# Redesigning a nanobody against a Rhizobiaceae DUF6894 protein

The starting design is a nanobody that sits against a helix and neighbouring strands of a DUF6894 domain-containing protein from Rhizobiaceae. None of these binders has been made or tested; all structures and binding effects are computed predictions.

Target: MPHFYFNLVDHEGFSGGEEAYAFPDVATALVEAEIVLAEMALDGLPQGPLGRLEVEVLDEARVCVGKVSLELRRQIFP

Starting design: QVQLQESGGGLVQAGGSLRLSCAASGSISDLRSVGWYRQAPGKQRELVAHSYSHIFLLYADSVKGRFTISRDNAKNTVYLQMNSLKPEDTAVYYCNALIILDSGDLEIYWGQGTQVTVSS

Here is the predicted structure of the unmutated complex.
Amino acid sequence: MPHFYFNLVDHEGFSGGEEAYAFPDVATALVEAEIVLAEMALDGLPQGPLGRLEVEVLDEARVCVGKVSLELRRQIFP
Amino acid sequence: QVQLQESGGGLVQAGGSLRLSCAASGSISDLRSVGWYRQAPGKQRELVAHSYSHIFLLYADSVKGRFTISRDNAKNTVYLQMNSLKPEDTAVYYCNALIILDSGDLEIYWGQGTQVTVSS
């Protein structure tokens, strides 16, 4: 079963994603990355004005095989 | 219906170690995400270490290399091993969890907190 790393992109003040986890394929690993992003968003990540979280899914050679992002956009109307 | 109980806090000298425990009890199907926050007097609560979706561990940079989060899923317990403690780590430490209940409901719980005091 292939292994994947999960890398949090452009995080401030936090470190993670140093361990690999087994999934049957990239599509399954990406679904799990989506769940991680949702759970992080409930904790109030990311910090800052862009409101963006991004997780890269990497293969065993640390090559990016997919990305998932979550973005909050706010627009105030006069 | 579910309770989170922290333990293991106390007074320790700088450079010392403590191990915090958070035991979840009740009708729990899955302990999805679980971690630790802390709040020092006069400061906002901050995330210390968290396990997301069983697979992603996140640490605040201020504790990376010194603190380790781990889980014992058979006991529904999460741990925070705190090494090389500094006076700046003095705070009330709170356990936080996202739990799937036996009913299927998804709920967030907080513990009552445990005091950690690091003397110089």
């Amino acid at each position: 079963m292939p292994h994947f790393y999960f890398n949090l992109v452009d995080h401030e003040g936090f470190s993670g994603g140093e361990e690999a986890y087994a999934f049957p394929d990239v599509a399954t690993a990406l679904v799990e990355a989506e769940i991680v992003l949702a759970e992080m968003a409930l904790d109030g990540l990311p910090q800052g004005p862009l409101g963006r979280l991004e997780v890269e899914v990497l293969d065993e050679a640390r090559v990016c095989v997919g990305k998932v992002s979550l973005e909050l956009r706010r627009q105030i109307f006069p | 219906q579910v309770q989170l109980q922290e333990s293991g806090g106390g007074l320790v000298q700088a450079g010392g170690s403590l191990r915090l425990s958070c035991a979840a009890s009740g009708s729990i199907s899955d302990l999805r995400s679980v971690g630790w926050y802390r709040q020092a007097p006069g400061k906002q609560r901050e995330l210390v270490a968290h396990s997301y979706s069983h697979i992603f561990l996140l640490y605040a940079d201020s504790v990376k290399g010194r603190f380790t989060i781990s889980r014992d899923n058979a006991k529904n317990t999460v741990y925070l091993q705190m090494n090389s403690l500094k006076p700046e780590d003095t705070a009330v430490y709170y356990c936080n969890a996202l739990i799937i209940l036996d009913s299927g409901d998804l709920e967030i719980y907080w513990g009552q907190g445990t005091q950690v005091t690091v003397s110089s």

Numbering is sequential along each chain, with no antibody scheme. CDR2 supplies much of the interface: its Tyr52, Ser53, Ile55 and Phe56 cover the target's helix from Glu32 to Asp43 and reach target Phe6 and Tyr21. Binder Leu58 to Asp61 run alongside target Gly13 to Ser15. Each mutant is built on and compared with the template, the best design so far.

## Mutant 1: R32P/S53H

Q: Is predicted binding enhanced by R32P/S53H?

A: No, essentially unaltered. Proline at CDR1 position 32 gives up arginine's salt bridges to target Glu32 and Glu39. In CDR2, His53 keeps serine's hydrogen bonds and adds contact with target Ile35 and Val36. Loss and gain may offset each other.

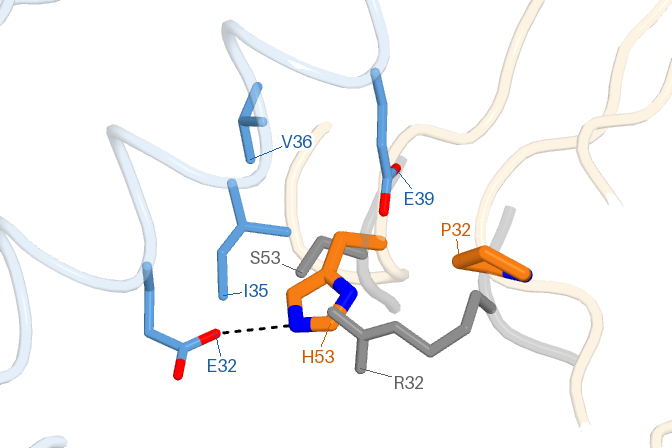
R32P and S53H by target Glu32, Ile35, Val36 and Glu39, with old side chains gray, new ones orange and target residues blue. Each close-up shows one of several predicted models, with close polar atoms joined by dashes; the text goes by what most predictions agree on, which may be fewer bonds.

## Mutant 2: S33P/Y59G

Q: Does S33P/Y59G help or hurt?

A: It is predicted to hurt, and no reliable pose emerges. Binder Ser33 only grazes target Glu39, while Tyr59 pairs backbones with target Ser15. Proline's rigidity or glycine's flexibility could disturb these segments.

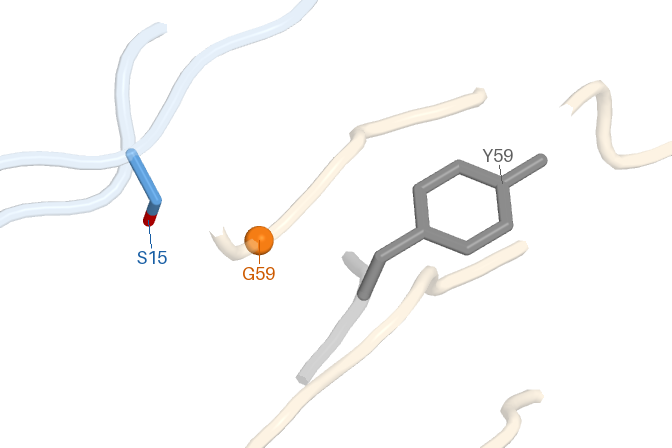
Y59G beside target Ser15.

## Mutant 3: I55Y

Q: Up, down or flat: how does I55Y affect modelled binding?

A: Flat. Like isoleucine, the binder's tyrosine lies against target Tyr21, Phe23 and Glu32. It loses target Phe6, Val36 and a backbone hydrogen bond to Tyr21, perhaps offset by its broad ring.

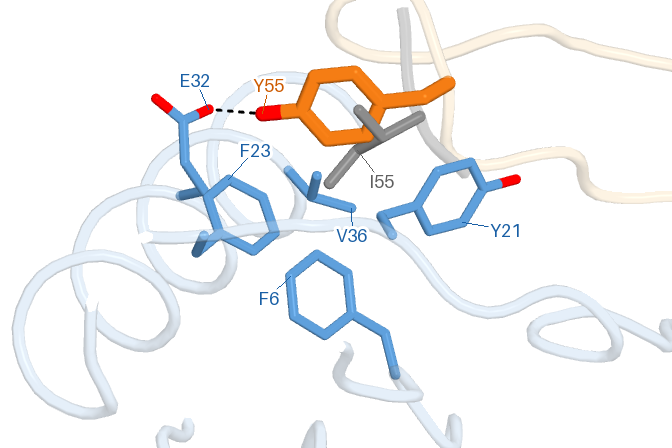
I55Y among target Phe6, Tyr21, Phe23, Glu32 and Val36.

## Mutant 4: L57N

Q: Is L57N expected to weaken or strengthen the binder's grip?

A: Neither. CDR2's Leu57 merely brushes target Ser15 to Gly17, whereas asparagine hydrogen-bonds to target Glu19. That bond may do little more than replace one to water.

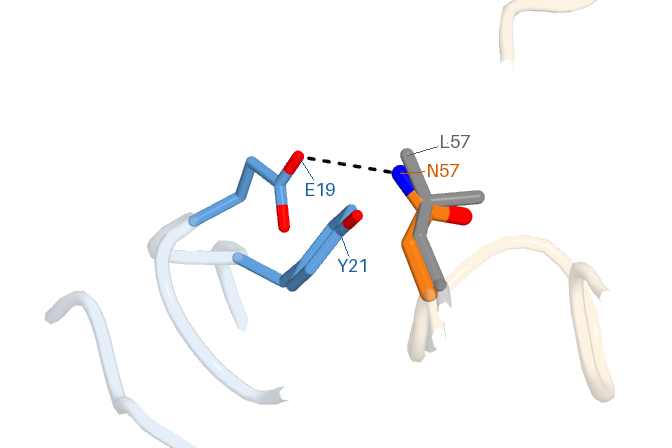
L57N near target Glu19 and Tyr21.

## Mutant 5: Y52R/Y59M

Q: What is the expected effect of Y52R/Y59M?

A: Greatly diminished binding, with no dependable pose. Binder Tyr52 rests on target Glu39 and Met40 and hydrogen-bonds to Asp43. Arginine suits those acids in charge but may not replace the ring's fit. Y59M, in the segment paired with target Ser15, could also be responsible.

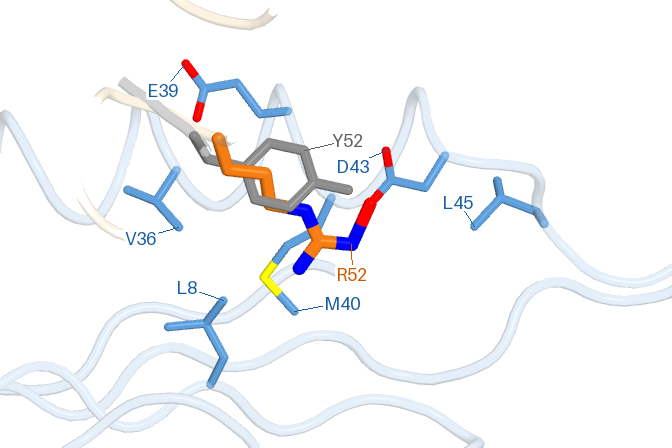
Y52R near target Glu39, Met40 and Asp43.

## Mutant 6: Y52D/I55V

Q: Verdict on Y52D/I55V?

A: Strongly detrimental in the prediction, leaving the pose uncertain. Aspartate would put a negative charge where binder Tyr52 meets target Glu39 and Asp43. Valine offers less surface than Ile55 to target Phe6, Tyr21 and Phe23. Either could contribute.

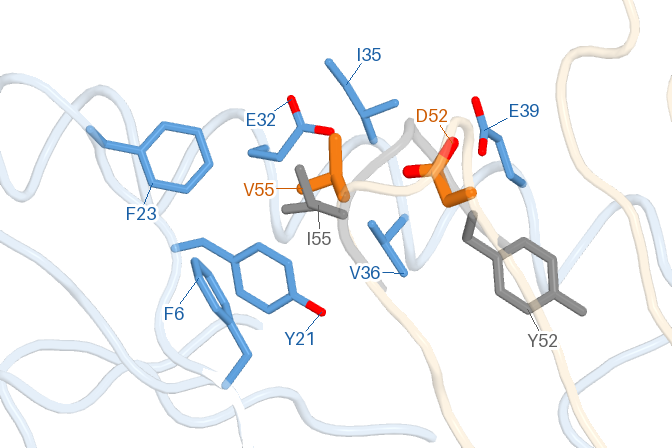
Y52D and I55V by target Phe6, Tyr21, Val36 and Glu39.

## Mutant 7: S53K/Y59G

Q: Does S53K/Y59G enhance predicted binding?

A: No, it falls sharply, and the binder cannot be placed with confidence. Lysine may fit poorly where binder Ser53 bonds to target Glu32 and Glu39, despite its complementary charge. Y59G is also a suspect, since it appears in mutant 2.

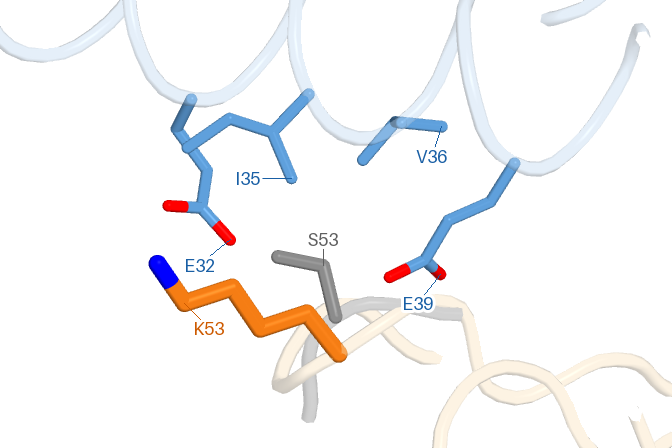
S53K near target Glu32, Ile35, Val36 and Glu39.

## Mutant 8: D30E

Q: Is D30E predicted to help or hurt?

A: Neither. At this CDR1 position, neither acid makes lasting contact with the target. Binder Ile55 slips off target Phe23 without evident cost.

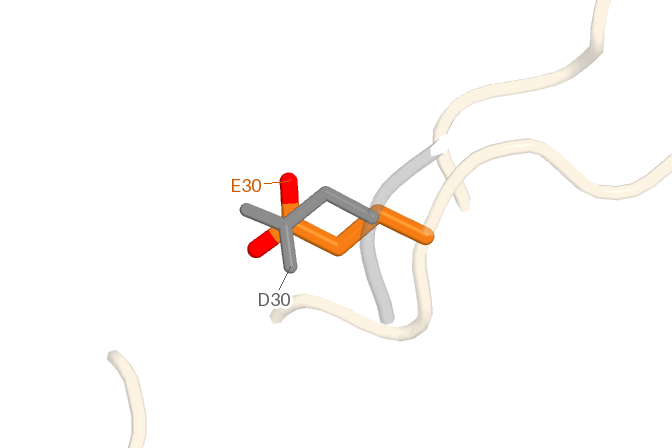
D30E, with no target residue close enough to draw.

## Mutant 9: L98I

Q: Does L98I move computed binding up, down or not at all?

A: It stays flat. In CDR3, isoleucine keeps leucine's contact with target Glu39 and also reaches Leu42. These similar hydrophobic side chains seem interchangeable here.

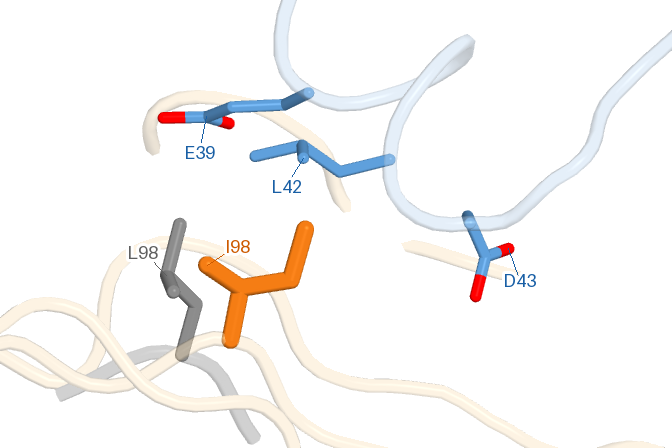
L98I by target Glu39, Leu42 and Asp43.

## Mutant 10: I55Y/N96D

Q: Does I55Y/N96D weaken or strengthen the modelled grip?

A: It strengthens it, and this becomes the template. Binder Tyr55 keeps isoleucine's packing with target Phe6, Tyr21, Phe23 and Glu32, and binder His50 now meets target Asp43. In CDR3, Asp96 replaces an asparagine that scarcely reaches target Asp43, bringing like charges close. Since I55Y alone is neutral, N96D appears to matter, by itself or with the tyrosine, though the contacts do not explain why.

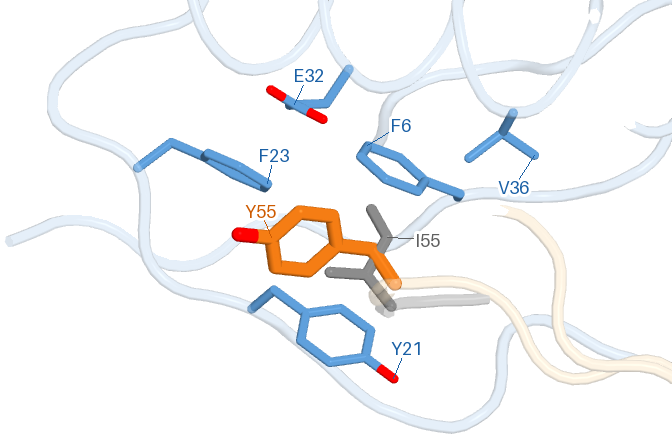
I55Y against target Phe6, Tyr21, Phe23, Glu32 and Val36.

## Mutant 11: S53H

Q: What effect is expected from S53H?

A: Enhanced binding, so it joins the template. Binder Ser53 touches target Val36 and makes a backbone hydrogen bond with Glu39. Histidine keeps both, reaches target Ile35 and hydrogen-bonds to Glu32, as binder Tyr55 now does too. A polar ring plausibly suits this partly acidic, partly hydrophobic stretch of helix.

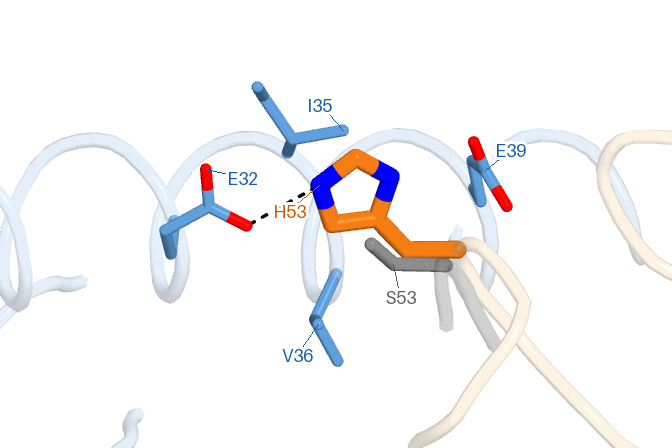
S53H by target Glu32, Ile35, Val36 and Glu39.

## Mutant 12: H53G/Y55V

Q: Verdict on H53G/Y55V?

A: Predicted to be detrimental. Both binder residues lose their hydrogen bonds to target Glu32. Gly53 also gives up target Ile35 and Val36, and Val55 gives up Phe6. The smaller residues probably leave this surface undercovered, though their effects cannot be separated.

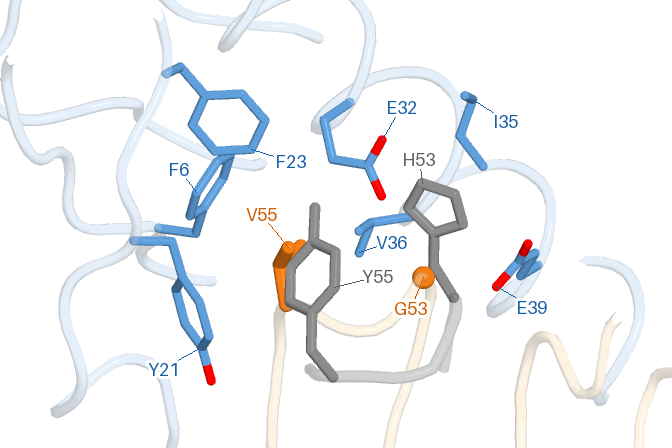
H53G and Y55V near target Phe6, Tyr21, Glu32, Ile35 and Val36.

## Mutant 13: L57V/L58Q

Q: Is modelled binding enhanced by L57V/L58Q?

A: No, it is greatly diminished, with no trustworthy pose. Binder Leu57 is peripheral and tolerates asparagine in mutant 4, while Leu58 lies against target Phe14. Making that hydrophobic contact polar is the likelier cause, although L58Q is not tried alone.

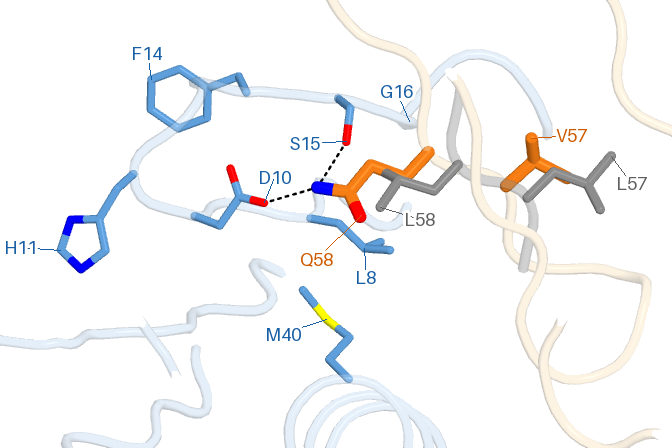
L57V and L58Q near target Phe14, Ser15, Gly16 and Met40.

## Mutant 14: R32P

Q: Does R32P help or hurt?

A: It is predicted to help, and is carried into the template. Binder Arg32 forms a salt bridge with target Glu39, which proline hardly contacts, so the contacts do not account for the gain. Proline may steady CDR1.

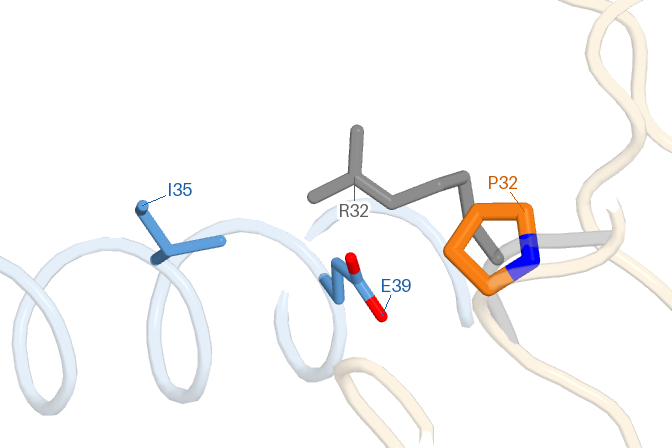
R32P near target Ile35 and Glu39.

## Mutant 15: S33A/Y59Q

Q: Up, down or flat: what does S33A/Y59Q do to predicted binding?

A: Far down, with no convincing pose. Binder Ser33 is only marginally in contact with target Glu39, and glutamine could in principle keep Tyr59's backbone bond to target Ser15. The tyrosine ring may support the binder's own shape, but Tyr59 is never changed alone.

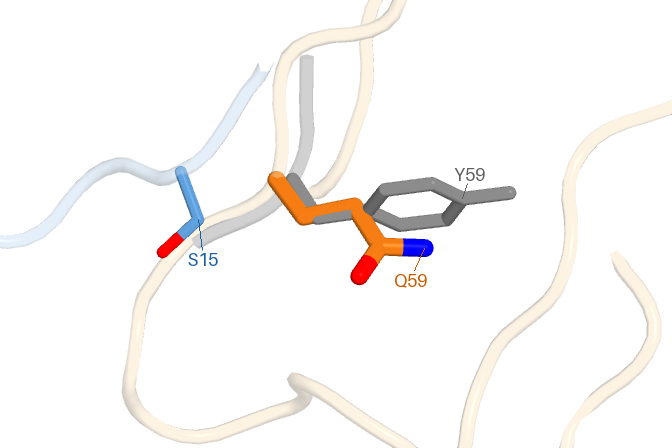
Y59Q by target Ser15, with the mutant laid onto the earlier design's pose.

## Mutant 16: P32Y/I108M

Q: Should we expect P32Y/I108M to weaken or strengthen the grip?

A: To weaken it greatly. Binder Tyr32, like proline, only skims the helix. In CDR3, Met108 loses isoleucine's contact with target Leu42. The binder gains hydrogen bonds to target Glu39, but its Leu47 and Tyr52 leave target Leu45, and its His50 leaves Asp43. Either mutation might loosen this end of the interface.

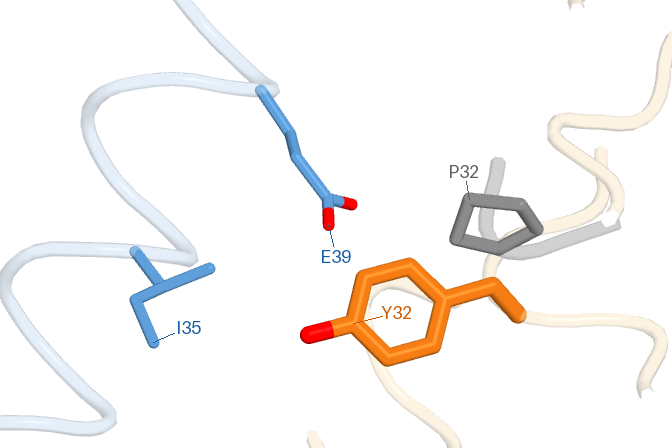
P32Y near target Ile35 and Glu39.

## Mutant 17: H53T

Q: What is the expected effect of H53T?

A: Much weaker binding. Threonine preserves histidine's hydrogen bonds to target Glu32 and Glu39 and its contact with Val36, but misses Ile35. Binder Tyr52 also loses target Leu45. As with serine, hydrogen bonding seems insufficient without the ring's reach.

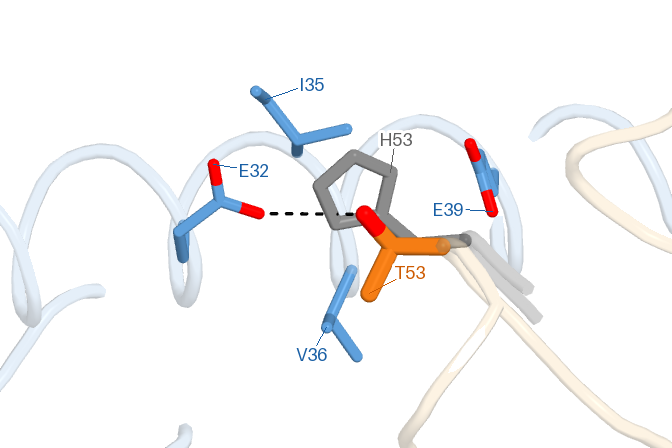
H53T by target Glu32, Ile35, Val36 and Glu39.

## Mutant 18: Y55H

Q: Verdict on Y55H?

A: Detrimental, as modelled. Histidine retains the backbone bond to target Tyr21 but loses tyrosine's packing with Phe6 and Tyr21 and its hydrogen bond to Glu32. Since isoleucine also serves here, histidine may offer too little hydrophobic surface.

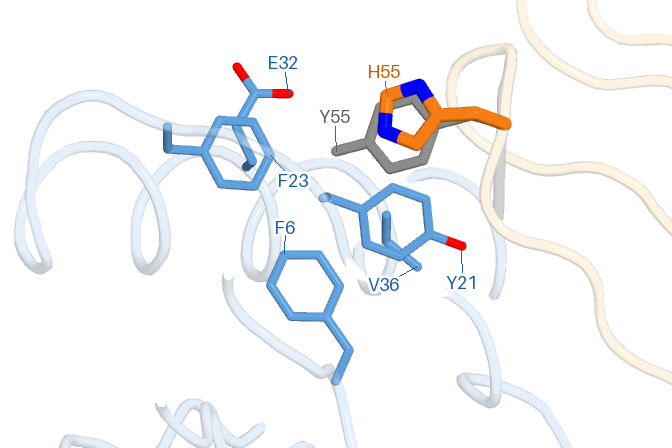
Y55H among target Phe6, Tyr21, Phe23, Glu32 and Val36.

## What this target wants

The best design is mutant 14, carrying R32P/S53H/I55Y/N96D. It is predicted to bind far better than the starting design, with moderate confidence in its interface.

Final design: QVQLQESGGGLVQAGGSLRLSCAASGSISDLPSVGWYRQAPGKQRELVAHSYHHYFLLYADSVKGRFTISRDNAKNTVYLQMNSLKPEDTAVYYCDALIILDSGDLEIYWGQGTQVTVSS

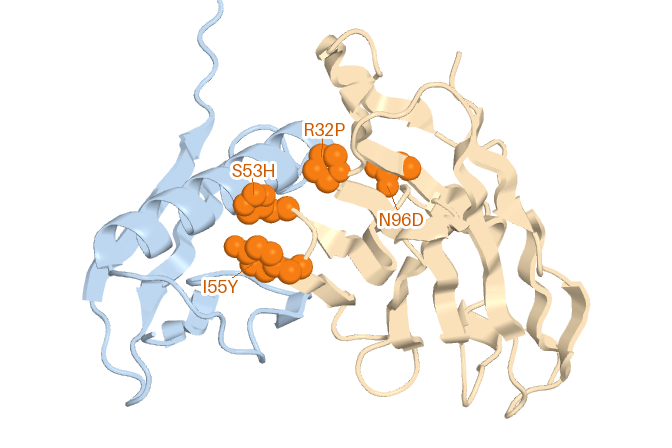
The final complex, with the target pale blue, the binder pale orange and side chains that differ from the start as orange spheres.

The predictions favor a ring-rich CDR2 against the target's helix. Binder Tyr52 covers target Met40 and bonds to Asp43, while binder His53 spans target Ile35 and Val36 and bonds to Glu32. Binder position 55 needs a sizeable hydrophobic side chain, with Tyr55 and the unvaried Phe56 meeting target Phe6.

At the edges, they favor keeping binder Leu58 on target Phe14, binder Tyr59 beside target Ser15, and binder Ile108 on target Leu42, though these are only changed in double mutants. Binder Pro32 and Asp96 are favored in this combination for reasons the contacts leave open. Binder positions 30, 57 and 98 tolerate the substitutions tried.

The predictions argue against small residues at binder position 53 and histidine at 55. They also caution against choosing by charge alone: the mutants placing arginine at 52 or lysine at 53 fare poorly near this acidic helix, although both also alter Tyr59.